Q: The target is mitochondrial Cx9C motif-containing protein 4, from leotiomyceta.

Target sequence: MVSRANTSAWNAADSPQGVKDDLKTDPPCHSRACAIQDCLQKSNYSEDKCRSQVDALYECCNEFYKQNGDSASTVSCPKVSLLRLKMKQRAQGL

Starting nanobody, numbered sequentially along the chain: EVQLVESGGGLVQPGGSLTLSCAASGSTLNILTMAWYRQAPGKKRELVAGILFIGLPDYMDSVKGRFTISRDNAKNSVYLQMNSLRAEDTAVYYCAAGILRGRGKSTRYWGQGTLVTVSS

Computed backbone of the complex, before any changes:
């Protein structure tokens, strides 16, 4: 495996820090999107095995939209309408 | 219902190139992943390349540097550019799309497959 030449440590064991730190990345929430990709790689793209990583991304994305408004965007997050549906379902125990 | 339609397979000489395409049909699709799998005769289906909705690709080791996966989210489409093809790349190639649903469920949809034959 060819290691990366630059100083990006982002593909290694990324920061376990909370949502606040993950909103500071460029793009916002990027570390949580990459955590999904790492899980998918390890599970041969078995999406059901990566549900917790997806949920963690949605939590970061929810905070992103709270801070930046519904018209904001980041490539790491789904559209705000889908995100809100998923978060409502989680709040209802779904 | 989501339907996946592949195209671009065919017969090619070693060292040649092909581009596979796959479009997912359906309204308002929230597709988390798109991927290409392949199955050679007598072998299990294997992941060739996958791509997350944010454009992060992944490849099996044997195709790295030769294949490039890309996706067009506006068209719900995924592409596989295959260069420097080898006889061992001969297989039926399947497009797959993963949609994550609530309550931890996901649904994976498969295309019917497109045959790639690499032969002199």
């Amino acid at each position: 495996m060819v290691s990366r030449a630059n100083t990006s440590a982002w593909n290694a064991a990324d920061s376990p820090q909370g949502v606040k730190d993950d909103l500071k990345t460029d793009p916002p929430c990027h570390s949580r999107a990459c955590a999904i990709q790492d899980c998918l790689q390890k599970s041969n793209y078995s999406e059901d095995k990566c549900r917790s990583q997806v949920d963690a991304l949605y939590e970061c994305c929810n905070e992103f939209y709270k801070q930046n408004g519904d018209s904001a965007s980041t490539v790491s997050c789904p559209k705000v309408s889908l995100l809100r549906l998923k978060m409502k379902q989680r709040a209802q125990g779904l | 219902e989501v339907q996946l339609v592949e195209s671009g397979g065919g017969l090619v000489q070693p060292g040649g190139s092909l581009t596979l395409s796959c479009a997912a049909s359906g309204s308002t699709l929230n597709i988390l992943t798109m991927a290409w799998y392949r199955q050679a005769p007598g072998k299990k289906r294997e992941l060739v390349a996958g791509i997350l909705f944010i454009g992060l690709p992944d490849y099996m080791d044997s195709v790295k540097g030769r294949f490039t996966i890309s996706r067009d989210n506006a068209k719900n489409s995924v592409y596989l550019q295959m260069n420097s093809l080898r006889a061992e790349d001969t297989a039926v190639y399947y497009c797959a799309a993963g949609i994550l649903r609530g309550r931890g469920k996901s649904t994976r949809y498969w295309g019917q497959g497109t045959l790639v034959t690499v032969s002199s």

A: All structures and outcomes here are computed rather than measured, with each effect judged by comparing predicted interfaces.

Q: What does Gly50Trp do in the binder's CDR2?

A: It is predicted to weaken binding. The Gly50 backbone hydrogen-bonds to target Tyr45, and with tryptophan the complex cannot be modelled reliably. There is probably too little room for the ring.

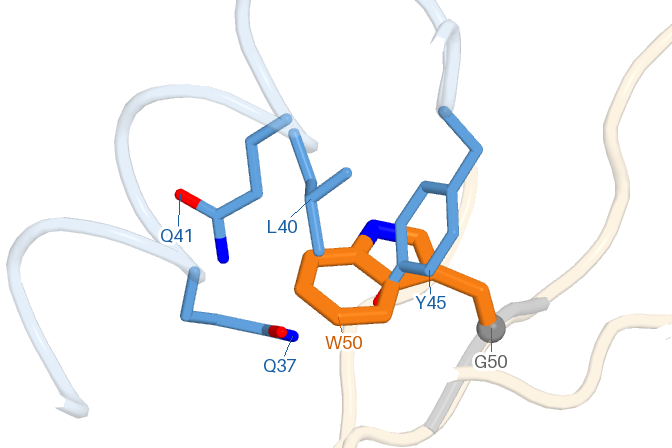
Gly50Trp laid onto the earlier pose, with the old residue gray, the new one orange, and target Gln37, Leu40, Gln41 and Tyr45 blue. These views use one predicted model apiece and draw its polar contacts as dashes; the description keeps to bonds found in a majority of the models.

Q: And Asp58Ser, also in CDR2?

A: Predicted binding is stronger, so this becomes the reference, the design to build on and compare against. Aspartate hydrogen-bonds to target Gln41, whereas serine rests against Gln37 and hydrogen-bonds to Tyr45. The backbone of binder Tyr59 takes up a bond to Gln41. A small, neutral hydroxyl seems to suit this polar patch.

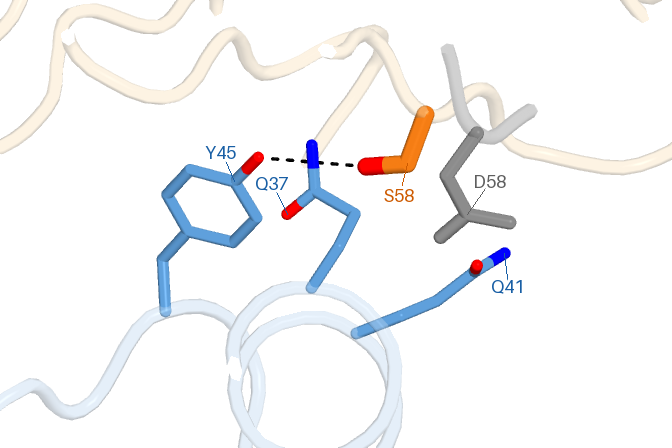
Asp58Ser with target Gln37, Gln41 and Tyr45.

Q: What about Gly50Asn + Arg108Tyr, spanning CDR2 and CDR3?

A: Predicted affinity decreases sharply, and no dependable binding geometry emerges. In the reference, Arg108 forms a salt bridge with target Glu47 and hydrogen-bonds to the Tyr45 backbone. Tyrosine lacks that charge and asparagine may crowd Tyr45, so either could be responsible.

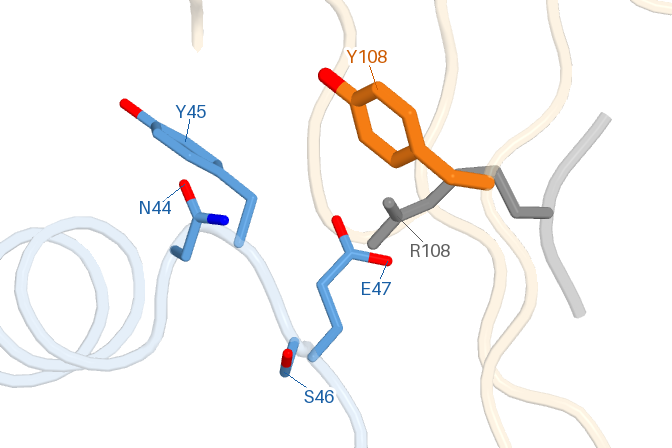
Arg108Tyr with target Asn44, Tyr45, Ser46 and Glu47.

Q: How does Ser58Trp fare?

A: It is predicted to bind worse. Tryptophan keeps a hydrogen bond to target Tyr45 and lies against Gln37, Leu40 and Tyr45, but binder Thr33 and Gly50 lose contacts with that tyrosine. The ring appears to fit at its neighbours' expense, and Ser58 stays.

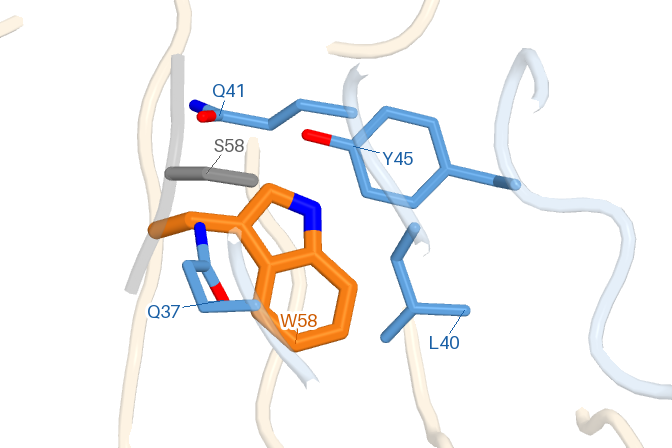
Ser58Trp with target Gln37, Leu40, Gln41 and Tyr45.

Q: What comes of Leu56Tyr + Gly98Ala, in CDR2 and CDR3?

A: Predicted binding is much weaker, with the nanobody's placement uncertain. Leu56 nestles against Ala33, Cys34 and Gln37 on a target helix, while Gly98 only grazes Glu47. Both substitutions add bulk, and this step cannot separate their effects.

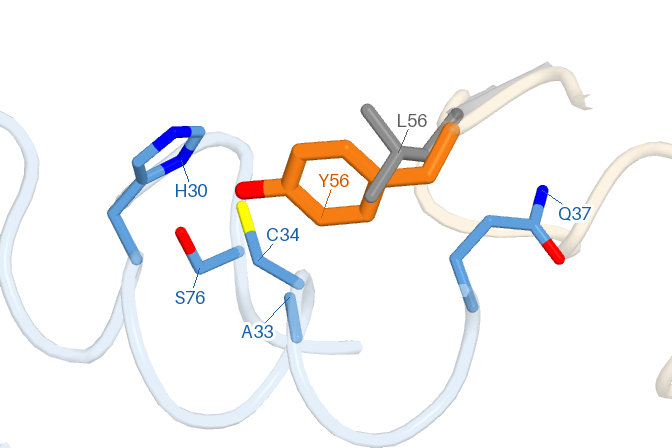
Leu56Tyr laid onto the earlier pose, with target His30, Ala33, Cys34, Gln37 and Ser76.

Q: And Pro57Thr + Ser58Asp in CDR2?

A: The pair is predicted to weaken binding and gives no trustworthy complex. Pro57 has little contact with target Gln37, though its rigid ring may shape the loop. Restoring aspartate undoes the earlier favorable substitution, which plausibly contributes.

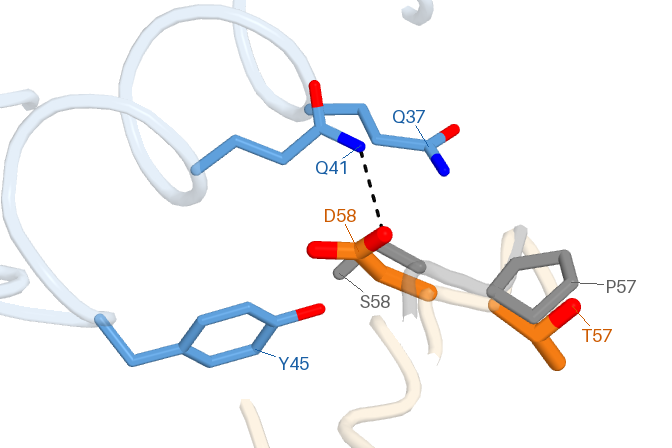
Pro57Thr + Ser58Asp with target Gln37, Gln41 and Tyr45.

Q: What does Phe53Leu do in that loop?

A: Predicted affinity decreases. Phe53 sits against target Leu57 and Pro78, and the leucine variant cannot be placed with confidence. A smaller side chain may cover this hydrophobic patch less well.

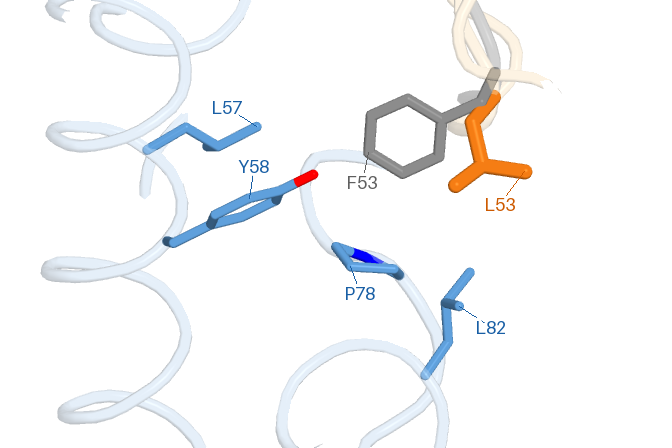
Phe53Leu with target Leu57, Tyr58, Pro78 and Leu82.

Q: What about Arg108Ile alone?

A: It is predicted to bind far worse, with no reliable arrangement of the two chains. Isoleucine's side chain can supply neither the salt bridge to target Glu47 nor the hydrogen bond to the Tyr45 backbone, suggesting that a positive charge matters here.

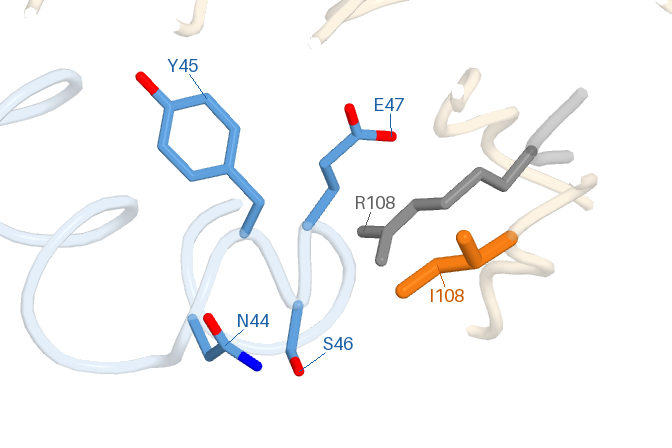
Arg108Ile with target Asn44, Tyr45, Ser46 and Glu47.

Q: And Gly50Leu?

A: Predicted binding is weaker, and the geometry is again unresolved. Aromatic, polar and aliphatic replacements have all fared poorly, although asparagine came with another substitution. The close backbone approach to target Tyr45 likely favors glycine.

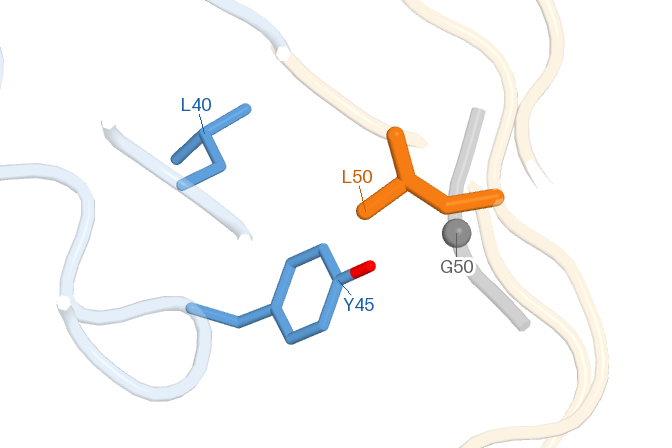
Gly50Leu with target Leu40 and Tyr45.

Q: How does Pro57Arg + Arg103Glu, in CDR2 and CDR3, compare?

A: It is predicted to bind worse. Binder position 57 still only brushes target Gln37, while position 103 trades contact with Gly93 for a faint one with Arg51. Hydrogen bonds shift elsewhere, and the one from binder Tyr59 to target Gln41 disappears. Neither charge change can be singled out.

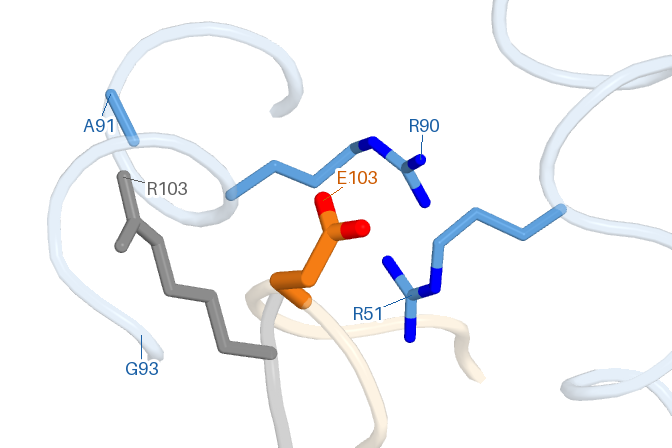
Arg103Glu with target Arg51, Arg90, Ala91 and Gly93.

Q: What happens with Leu52Tyr in CDR2?

A: Predicted affinity decreases greatly. Leu52 makes a hydrophobic contact with target Ile36, and tyrosine leaves no convincing model of the complex. Its longer, polar-tipped ring probably fits badly against that helix.

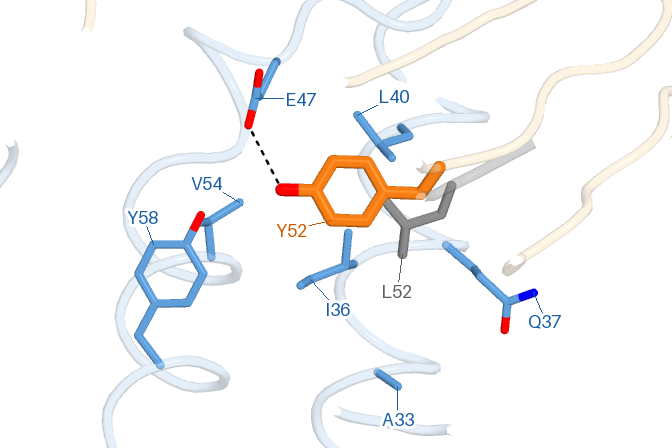
Leu52Tyr with target residues including Ala33, Ile36, Gln37 and Leu40.

Q: And Met34Phe in CDR1?

A: Predicted binding is essentially unchanged, so the reference keeps methionine. Both side chains make only marginal contact with target Tyr45. A new contact between binder Asn30 and target Lys86 brings no clear benefit.

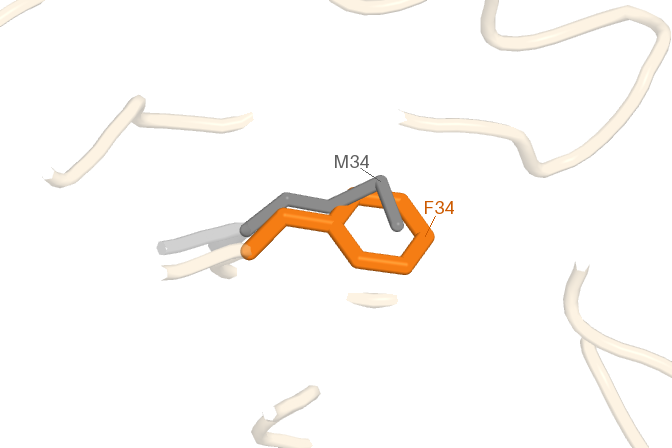
Met34Phe, with no target residue close enough to draw.

Q: What does Asn30Asp do in the same loop?

A: It is predicted to strengthen binding and joins Ser58 in the reference. Asparagine merely skims target Lys86 and Gln89, whereas the similarly sized, negative aspartate forms a salt bridge with Lys86. That pairing apparently outweighs lost packing of binder Phe53 on target Leu57 and binder Leu100 on target Val54.

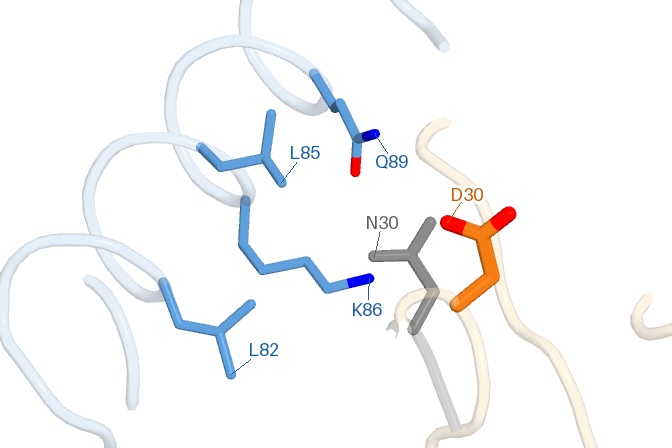
Asn30Asp with target Leu82, Leu85, Lys86 and Gln89.

Q: What about Phe53Ser + Ser106Thr, in CDR2 and CDR3?

A: Predicted binding is far weaker. In the current reference, Phe53 lies against target Tyr58, Pro78 and Leu82, and serine exchanges this for a hydrogen bond to Lys86. Thr106 loses contact with target Glu47 but touches and hydrogen-bonds to Asp48. Given Phe53Leu, losing the ring is the likelier cause, though this step does not isolate it.

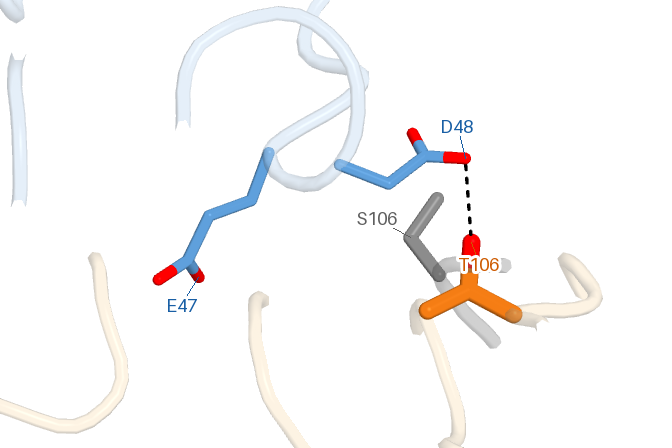
Ser106Thr with target Glu47 and Asp48.

Q: And Leu29Asp in CDR1?

A: Predicted affinity stays about level, and leucine is retained. Either residue hydrogen-bonds to target Lys86 through its backbone, which may be why the side chain matters little.

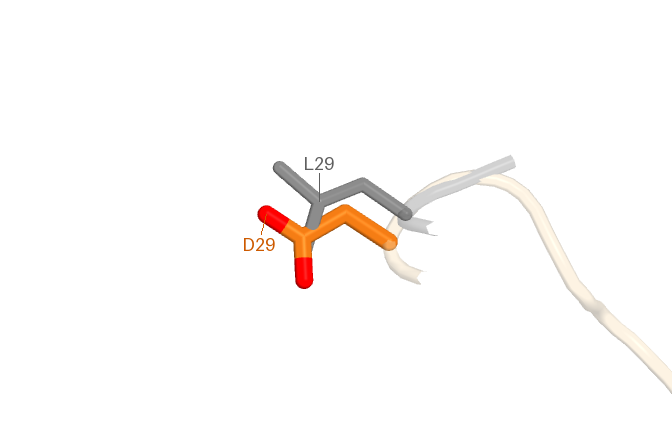
Leu29Asp, with no target residue near enough to show.

Q: How does Ile54Thr + Arg108Lys, in CDR2 and CDR3, fare?

A: Predicted affinity increases greatly, and both substitutions enter the reference. The smaller, more polar Thr54 keeps contact with target Ser76 but gives up Pro78. Lys108 preserves the salt bridge to Glu47 and the bond to the Tyr45 backbone. Binder Asp30, Leu52 and Phe53 gain packing against target Leu82, Ala33 and Leu57 respectively, while binder Leu29, Leu100 and Ser106 lose contacts. The loops may settle more snugly, but the contacts do not readily explain so large a gain, and neither substitution can take sole credit.

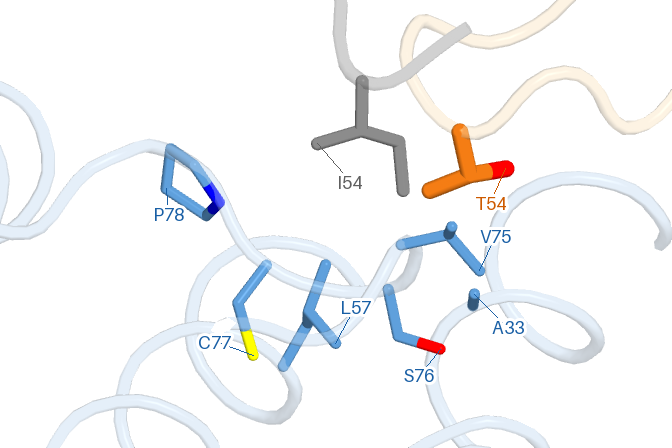
Ile54Thr with target Ala33, Leu57, Val75, Ser76, Cys77 and Pro78.

Q: Which design is best overall?

A: The one carrying Asn30Asp + Ile54Thr + Asp58Ser + Arg108Lys, which is predicted to bind far better than the start.

Its sequence: EVQLVESGGGLVQPGGSLTLSCAASGSTLDILTMAWYRQAPGKKRELVAGILFTGLPSYMDSVKGRFTISRDNAKNSVYLQMNSLRAEDTAVYYCAAGILRGRGKSTKYWGQGTLVTVSS

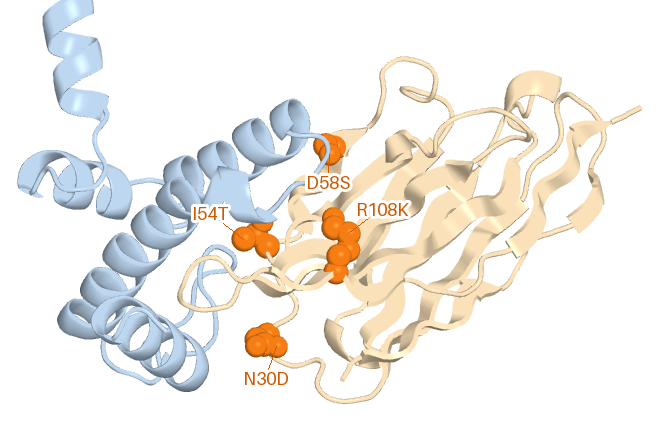
The final complex, with the target pale blue, the binder pale orange and the substituted side chains as orange spheres.

Q: What does this target want from a binder?

A: The predictions favor a close fit around target Tyr45, with glycine at binder position 50 and a small hydroxyl at 58, supported by Thr33 and Leu47. They favor complementary charges too: an acid at 30 facing target Lys86, and a long, positive side chain at 108 facing target Glu47. Lysine at 108 does best in combination with threonine at 54.

For hydrophobic contact, they favor leucine at 52 and probably 56 against the target helix from Ala33 to Gln37, and phenylalanine at 53 near target Leu57 and Pro78. Binder positions 29 and 34 tolerate the substitutions tried without benefit. The predictions argue against added bulk at 50, 52 or 58, losing the ring at 53, and removing the charge at 108.